# Designing an antibody Fv against a DUF2960 domain protein

The target is a DUF2960 domain-containing protein from Ferrimonadaceae, possibly just one domain of it: MALKLQYTYKGHTKVVGYANDKHHSMFEAAAAAEGLDLKRYQMLEQQVQMSTRDKKAHRDFRDNYFRDLGFSDIQVIRDEA

The starting Fv, with its heavy chain (HC) and light chain (LC) variable domains: VH: EVQLVESGGGVVQPGRSLRLSCAASGFTFSSYYMHWVRQAPGKGLEWVAVINTDGSIIYYADSVKGRFTISRDNSKSTLYLQMNNLRAEDTAVYYCARNAHEYDEDDPYLSLAMDYWGQGTLVTVSS VL: QSVLTQPPSVSAAPGQKVTISCSGSSSNIGYLDVSWYQQLPGTAPKLLIYDNDERPSGIPDRFSGSKSGTSATLGITGLQTGDEADYYCGTQDLSLGALVFGGGTKLTVL

Computed backbone of the complex, before any changes:
């Protein structure tokens, strides 16, 4: 069964192929599918990891950053059997 | 005993350059991120710059970008601040400070707090 | 003016308790850890609290730190006249890409 990536970007829902070994996360995969540069995100995410051990803060920063880019409902799905 | 001793401060005219040094002892200098922080007379603390263990990662405050250069020489356990095109608003006591957490390749967390500070060196920029 | 706001001054009598606030935003304290520094008159700053609530060796437990939401608090109990100093909070700000200090709070022990 192939994995798919489903996400909504600026109000439009899309489904694309997902290769787990190509991206670190479904968030990076969604950004790549939209052709977005994540250099700034990766720099800021590294700074958050350096400046707090709070895992909730790590997750909230990521979720809020991608929401502010226009993403929602990013998830990995499987084709139905 | 951890010690940090700054030197190189003085009185200079606007537009001139000055190089500060910070001699470190009592710890493994090459294992720590290092900071410069300044304090204008009668004012609060202002962070200036940070440098990682080998100089490959450097950040500056916007107020000094393009004019100041932080560097280090691990073989001499010495931190430097090259200050070019000095302005009156650069007048301050300059402190070097050690990052509280030792660098650890297995733990990205550094805190970015500053646990040991030098006594400071005064830089005065005036006509 | 700093992105971290502290009251300019606080005061209390010897033996009493005081708190010093540090108000920030989601760009700094909302995600990131806070440190506190004491600066006695004519001296370099000294780290009092790091990682929000940790004390370095040699700092007595009457100094404490906490944070909630986008604000942090330094607590000092059993005030002594030797505690008269300026106190600064510090953290990283993600929008500025820099470390920042609050404007400082002068503690007077009356």
């Amino acid at each position: 069964m192939a994995l798919k990536l489903q996400y909504t970007y600026k109000g439009h829902t899309k489904v694309v192929g997902y290769a787990n070994d190509k991206h670190h996360s479904m968030f990076e995969a969604a950004a790549a599918a939209e052709g977005l540069d994540l250099k700034r995100y990766q720099m800021l995410e590294q700074q958050v990891q350096m400046s707090t051990r709070d895992k909730k803060a790590h997750r909230d920063f990521r979720d809020n950053y991608f929401r502010d880019l226009g993403f929602s409902d990013i998830q990995v799905i499987r084709d139905e059997a | 005993e951890v010690q940090l001793v700054e030197s190189g401060g003085g009185v200079v005219q606007p537009g001139r350059s000055l190089r500060l040094s910070c001699a470190a002892s009592g710890f493994t200098f090459s294992s720590y991120y290092m900071h410069w922080v300044r304090q204008a007379p009668g004012k609060g603390l202002e962070w200036v710059a940070v440098i990682n263990t080998d100089g490959s990662i450097i950040y500056y405050a916007d107020s000094v970008k393009g004019r100041f250069t932080i560097s280090r020489d691990n073989s001499k356990s010495t931190l430097y601040l090259q200050m070019n095109n000095l302005r009156a608003e650069d007048t301050a006591v300059y402190y070097c400070a050690r990052n509280a957490h030792e660098y650890d390749e297995d733990d990205p967390y550094l805190s970015l707090a500053m646990d040991y500070w030098g006594q400071g060196t005064l830089v005065t920029v005036s006509s | 003016q700093s992105v971290l706001t502290q009251p300019p001054s606080v005061s209390a009598a010897p033996g009493q308790k005081v708190t010093i606030s540090c108000s920030g935003s989601s760009s700094n304290i909302g995600y990131l850890d806070v440190s506190w520094y004491q600066q006695l008159p004519g001296t370099a700053p000294k780290l009092l609290i790091y990682d929000n609530d940790e004390r370095p060796s040699g700092i007595p437990d009457r100094f404490s730190g906490s944070k909630s939401g986008t604000s942090a608090t330094l607590g000092i109990t059993g005030l002594q006249t030797g505690d008269e100093a300026d106190y600064y909070c510090g953290t990283q700000d993600l929008s500025l890409g820099a470390l920042v200090f609050g404007g400082g709070t002068k503690l007077t022990v009356l």

The site comprises target helix residues L44, Q46 to S51, A57, D60, F61 and N64, plus loop residues T52 and R53. Antibody residues are labelled HC or LC and numbered sequentially along each chain; residues without a chain label belong to the target.

At the start, CDR-H3 lies along M50 to R53, where HC D107 forms a salt bridge with R53. CDR-L1 spans V48, S51, T52, D60, F61 and N64, while CDR-L3 meets L44, Q47, V48, S51 and F61.

Each trial modifies the incumbent, the best design so far, and is compared with it. All structures and binding effects here are computed, not measured, and may be mistaken.

## 1. HC L110Q and LC G30Y

Together, HC L110Q and LC G30Y are predicted to boost binding. In CDR-H3, glutamine keeps the backbone hydrogen bond from HC 110 to M50 but gives up leucine's packing there. In CDR-L1, the tyrosine grazes D60 and N64, where glycine had no steady contact.

LC L94 gains packing on Q47, but HC S111 loses its backbone bond to M50, and LC L32 and LC D33 lose their packing and backbone bond, respectively, with S51. These mixed changes do not readily explain the gain, and neither substitution can be credited alone. Both enter the incumbent.

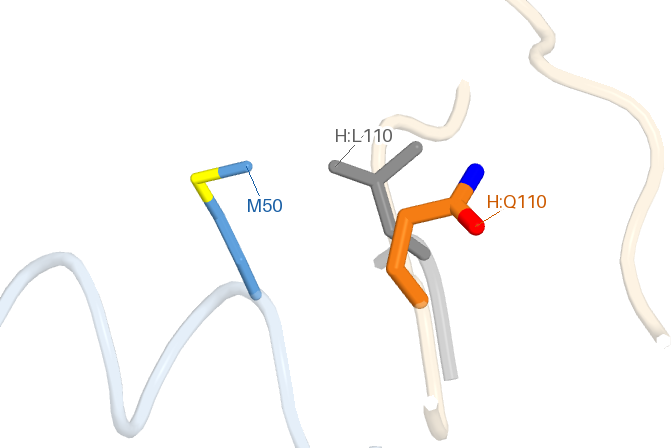
HC L110Q beside M50, with the old side chain in gray, the new one in orange and target residues in blue. Here and below, any dashes link polar atoms that lie close in one sampled model; the text follows the consensus of the predictions, so the two can differ.

## 2. HC P108N and HC L112F

The CDR-H3 pair HC P108N and HC L112F is predicted to be advantageous. HC 108 only brushes M50 as either proline or asparagine. At HC 112, leucine had no steady contact, whereas phenylalanine packs on M50.

Methionine's flexible, sulfur-containing side chain sits well against aromatic rings, so this packing is a plausible source of the gain, although removing a proline could also alter the loop. Both substitutions are carried forward.

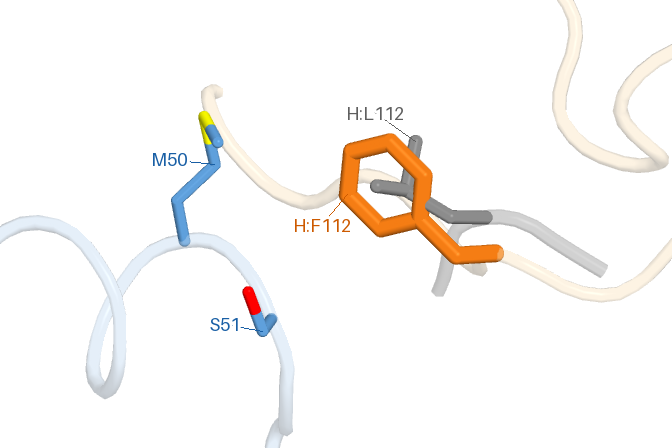
HC L112F with target residues M50 and S51.

## 3. LC L32G

LC L32G is predicted to diminish binding. The CDR-L1 leucine packs on V48, while glycine leaves that valine behind and only skims S51 and T52. LC L94 also loses its packing on Q47.

New contacts from HC Y33 and HC S111 to M50, and from LC Y30 to D60, do not make up the difference. The likely cost is lost hydrophobic cover over V48, perhaps with a floppier loop. The leucine stays.

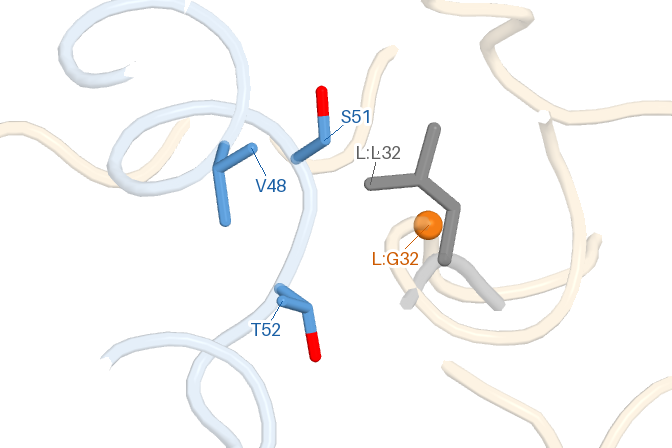
LC L32G with target residues V48, S51 and T52.

## 4. HC Q110N

HC Q110N is predicted to be tolerated, with binding essentially unchanged. Asparagine is one methylene shorter than glutamine and makes the same backbone hydrogen bond to M50. Leucine made it too, which suggests that this contact depends more on the path of the main chain than on the side chain. The incumbent keeps glutamine.

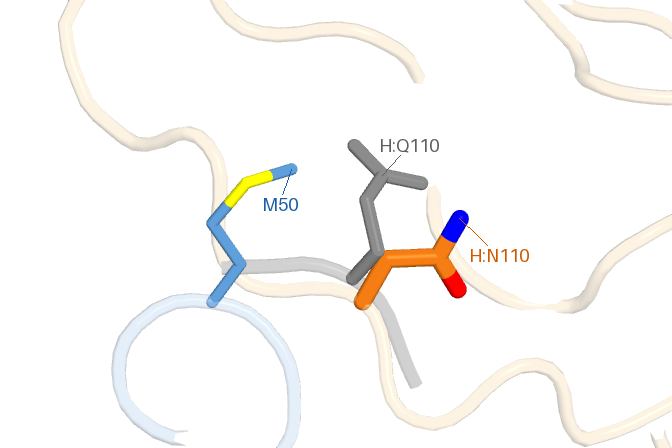
HC Q110N next to target residue M50.

## 5. HC Y109L and LC D33Q

Combining HC Y109L with LC D33Q is predicted to destabilize the complex severely. The CDR-H3 tyrosine packs across S51, T52 and R53, whereas leucine makes only glancing contact with M50 and S51. In CDR-L1, glutamine still packs on T52 but lacks aspartate's hydrogen bond to it.

HC F112 also comes off M50, and LC Q92 loses its hydrogen bond to Q47. Weakening the hold on T52 from both chains may loosen the wider interface, though the blame cannot be divided. Neither substitution is kept.

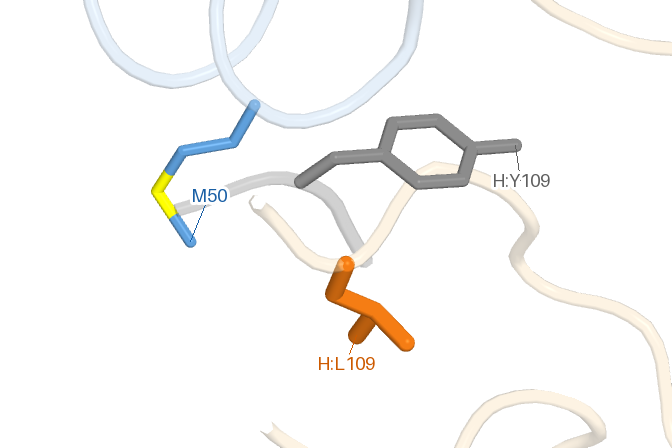
HC Y109L near M50, with the previous binder superimposed on the new pose.

## 6. HC S56D and HC N108D

With HC S56D and HC N108D, predicted binding stays about level. HC 56, in CDR-H2, has no steady target contact as serine or aspartate, and HC 108 merely brushes M50 before and after. The added negative charges apparently sit at the margin, where they find no partner and cost little. The incumbent is unchanged.

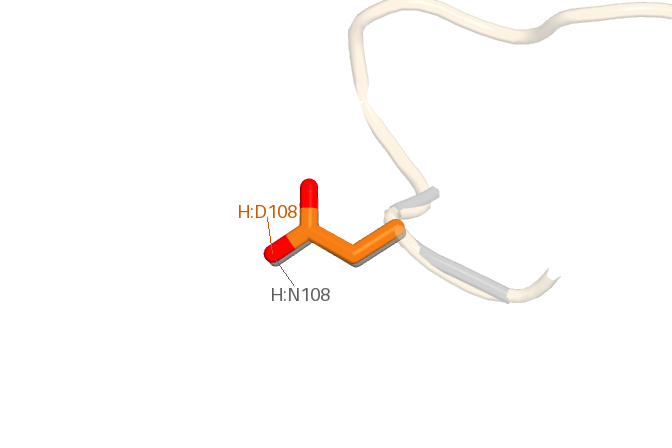
HC N108D, with no target residue near enough to be drawn.

## 7. LC Q92W

LC Q92W is predicted to stabilize the complex. The CDR-L3 glutamine hydrogen-bonds to Q47 and S51. Tryptophan gives up the S51 bond but both hydrogen-bonds to Q47 and packs against it, a combination suited to an indole, with its NH donor and broad flat face.

The heavy chain engages more closely too: HC Y33 packs on M50, HC Y59 packs on Q47, and HC S111 regains its backbone bond to M50. The larger ring may help seat both chains on the helix. This design becomes the incumbent.

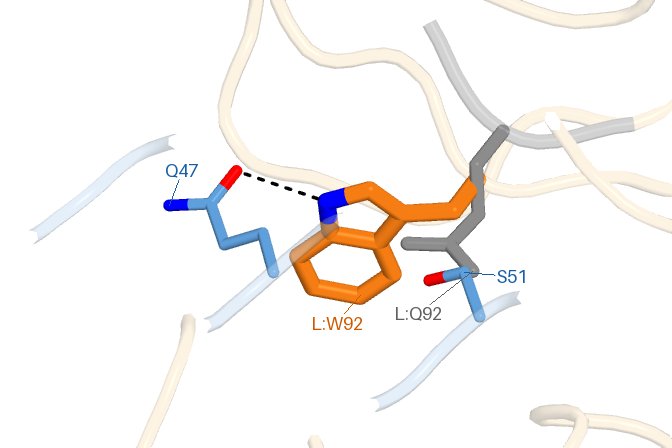
LC Q92W with target residues Q47 and S51.

## 8. HC N108G

HC N108G is predicted to be neutral for binding. In the current incumbent, the asparagine hydrogen-bonds to Q49; glycine has only faint contact with Q49 and M50. The bond seems to be worth little, as is common for polar contacts that compete with water. Asparagine remains.

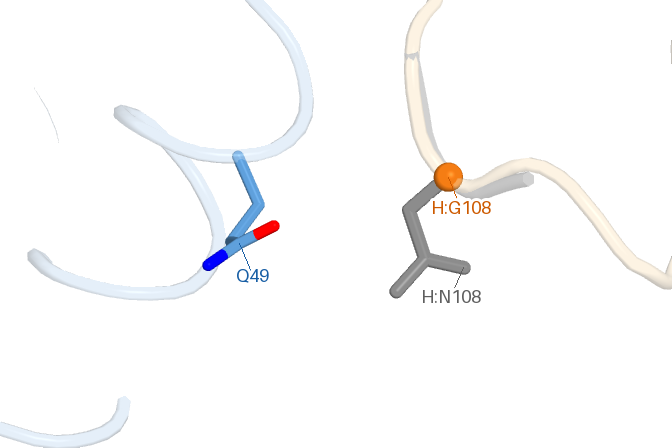
HC N108G beside target residue Q49.

## 9. HC D107P and LC L94F

HC D107P paired with LC L94F is predicted to be damaging. Proline removes the CDR-H3 salt bridge to R53 and makes no steady contact of its own. In CDR-L3, phenylalanine preserves leucine's packing on L44, V48 and F61, and adds packing and a backbone hydrogen bond with Q47.

Nearby contacts reshuffle: HC Y59 gains M50, HC F112 gains S51 and LC L32 gains T52, while HC Y33 leaves M50 and the backbone bonds of HC S111 and LC D33 disappear. The missing salt bridge is a reasonable suspect, but the bulkier ring could also shift the fit. Both substitutions are dropped.

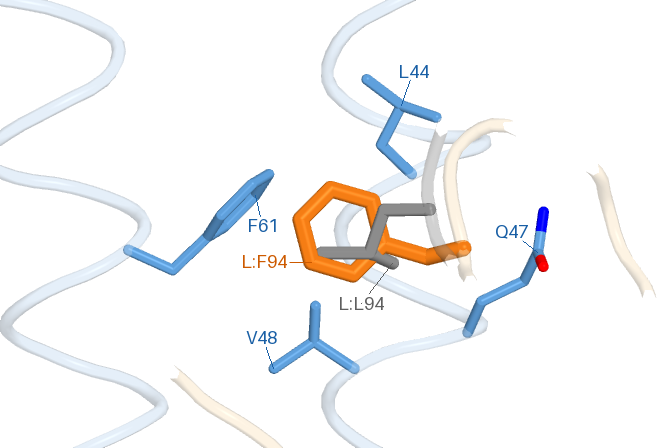
LC L94F among target residues L44, Q47, V48 and F61.

## 10. HC Y109P and LC G97K

The combination of HC Y109P and LC G97K is predicted to be tolerated, with no clear gain or loss. Proline trades tyrosine's packing on S51 and T52 for packing on H58, stays against R53 and adds a backbone hydrogen bond to it. In CDR-L3, lysine packs on M43 and Q47, where glycine only grazed Q47.

HC I57 and HC Y59 now pack on M50, and HC Y59 hydrogen-bonds to Q46, while HC Y33 and HC Q110 lose their M50 contacts. Gains and losses appear to cancel, so the tyrosine is replaceable, at least alongside this lysine. The incumbent stands.

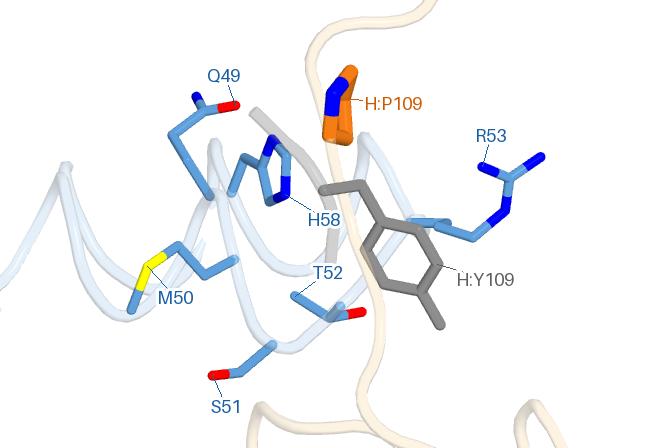
HC Y109P with target residues Q49 to R53 and H58.

## 11. HC Y59L and HC Y109V

HC Y59L and HC Y109V are jointly predicted to diminish binding. At HC 59, in CDR-H2, leucine loses tyrosine's packing on Q47 and hardly reaches M50. Valine at HC 109 leaves S51 and T52, packing on Q49, R53 and H58 with a backbone bond to R53.

HC Q110 moves its backbone bond from M50 to Q49 and, along with HC I57, packs on M50. HC Y33 loses M50, and LC D33 loses its backbone bond to S51. Since proline made similar contacts at HC 109 in a tolerated design, the loss of HC Y59 may matter, though neither substitution is isolated. Both tyrosines stay.

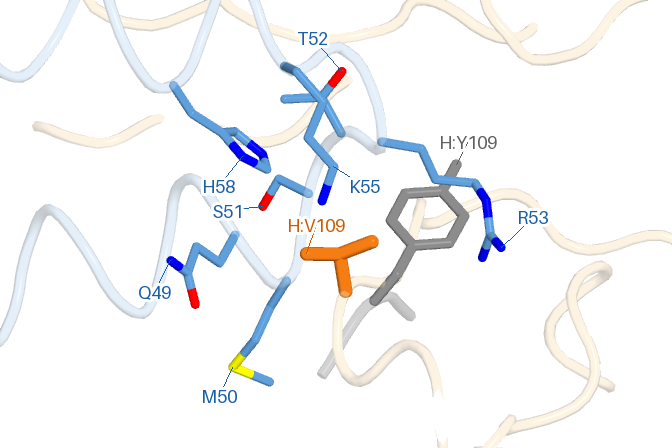
HC Y109V with target residues Q49 to R53, K55 and H58.

## 12. LC L94V

LC L94V is predicted to destabilize the complex. Leucine packs into the hydrophobic patch formed by L44, V48 and F61, while the shorter valine only skims these residues and Q47. LC Y31 picks up packing on A57, without offsetting the loss. The patch seems to need reach as well as nonpolar character, and leucine is retained.

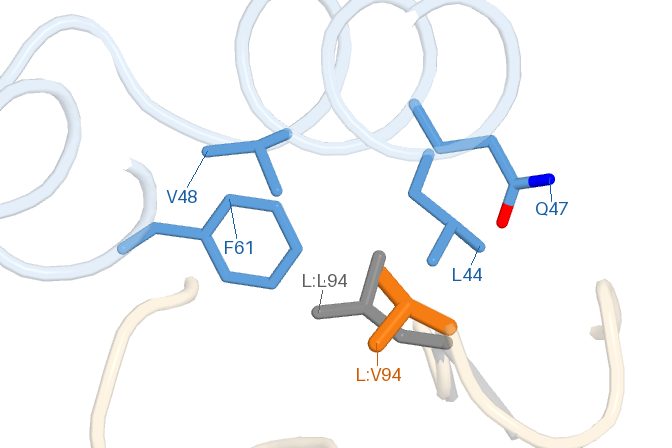
LC L94V facing target residues L44, Q47, V48 and F61.

## 13. HC I57V and LC D33E

Making HC I57V together with LC D33E is predicted to be damaging. Valine loses the light touch that the CDR-H2 isoleucine has on Q46 and M50. Glutamate keeps the hydrogen bond and packing with T52, but LC 33 no longer bonds to the S51 backbone.

HC S111 also loses its backbone bond to M50, although HC F112 gains packing on S51 and LC L32 on T52. The longer acid may hold the main chains slightly apart, but a contribution from HC I57V cannot be excluded. Neither is adopted.

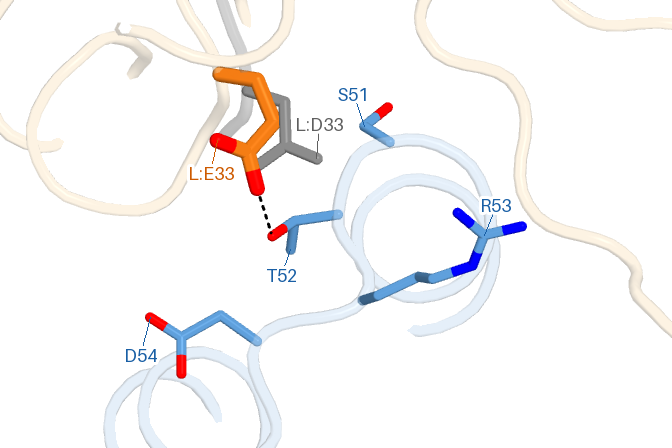
LC D33E with target residues S51, T52, R53 and D54.

## 14. LC Y31V

LC Y31V is predicted to diminish binding sharply. The CDR-L1 tyrosine packs on D60 and F61 and hydrogen-bonds to N64. Valine loses all of this and only brushes T52 and A57, while LC L32 gains packing on T52. A small branched side chain apparently cannot replace a ring that covers the helix surface and carries a hydroxyl at its tip. Tyrosine stays.

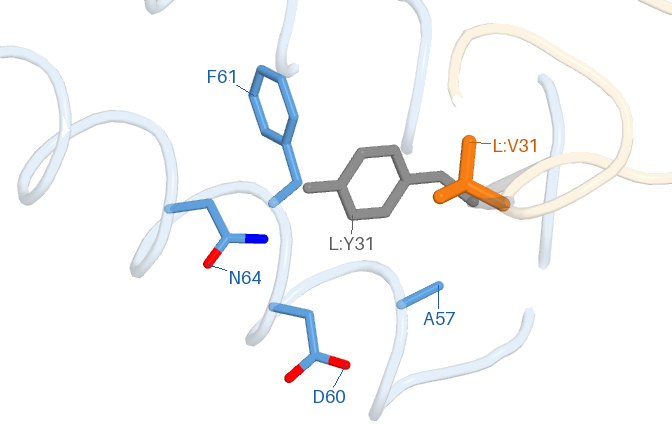
LC Y31V with target residues A57, D60, F61 and N64.

## 15. LC L32H and LC D33E

The adjacent substitutions LC L32H and LC D33E are predicted to be highly damaging. In the incumbent, leucine packs on V48 and S51, and aspartate engages T52 and the S51 backbone. The variant cannot be placed on the target reliably, so its contacts are unknown.

LC D33E was part of a milder loss in trial 13, hinting that a polar histidine near V48 adds to the harm, though the two are not separated here. Both are discarded.

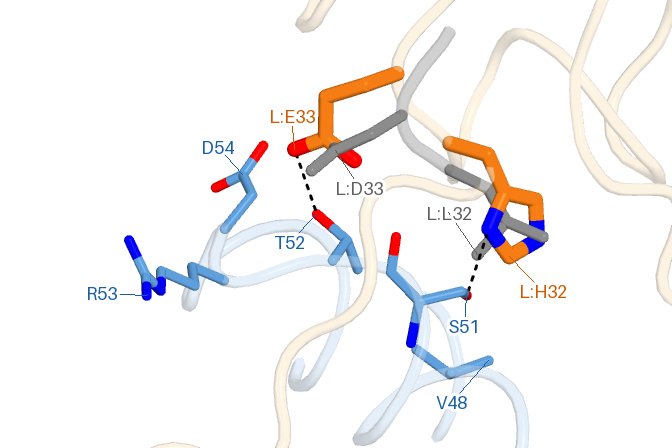
LC D33E and LC L32H with target residues V48 and S51 to D54.

## The resulting design

The best design is that of trial 7, carrying HC P108N, HC L110Q, HC L112F, LC G30Y and LC Q92W. It is predicted to bind far better than the start, and its interface is modelled with confidence.

Its sequence: VH: EVQLVESGGGVVQPGRSLRLSCAASGFTFSSYYMHWVRQAPGKGLEWVAVINTDGSIIYYADSVKGRFTISRDNSKSTLYLQMNNLRAEDTAVYYCARNAHEYDEDDNYQSFAMDYWGQGTLVTVSS VL: QSVLTQPPSVSAAPGQKVTISCSGSSSNIYYLDVSWYQQLPGTAPKLLIYDNDERPSGIPDRFSGSKSGTSATLGITGLQTGDEADYYCGTWDLSLGALVFGGGTKLTVL

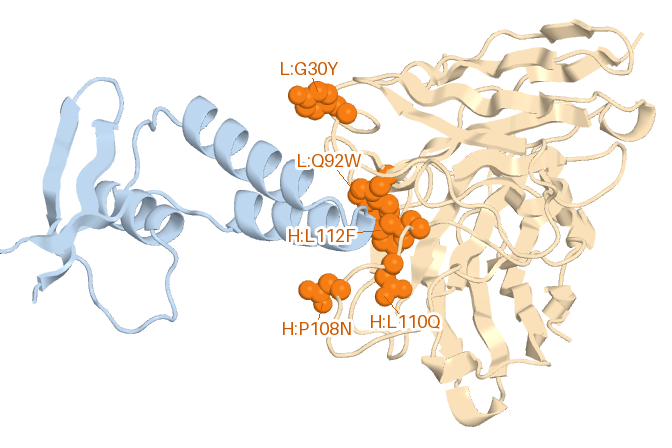
The final complex, with the target in pale blue, the binder in pale orange and side chains that differ from the start as orange spheres.

## What this target wants from a binder

The predictions favor a light chain that covers the hydrophobic surface around L44, V48 and F61. The clearest evidence, from single substitutions, supports tyrosine at LC 31 against D60, F61 and N64, leucine at LC 32 and LC 94, and tryptophan at LC 92 against Q47. Shrinking LC 31, LC 32 or LC 94 is best avoided.

Paired substitutions give less certain support to phenylalanine at HC 112 on M50, tyrosine at HC 59 on Q47, aspartate at HC 107 opposite R53, and a short aspartate at LC 33 beside S51 and T52. Every design that lengthens LC 33 is predicted to bind worse. HC 109 works as tyrosine, or as proline when accompanied by LC G97K; leucine and valine appear there only in poorer designs.

HC 56, HC 108 and HC 110 accept the variations tried. The predictions favor exploring such positions while preserving the light chain's packing and the backbone hydrogen bonds to M50 and S51.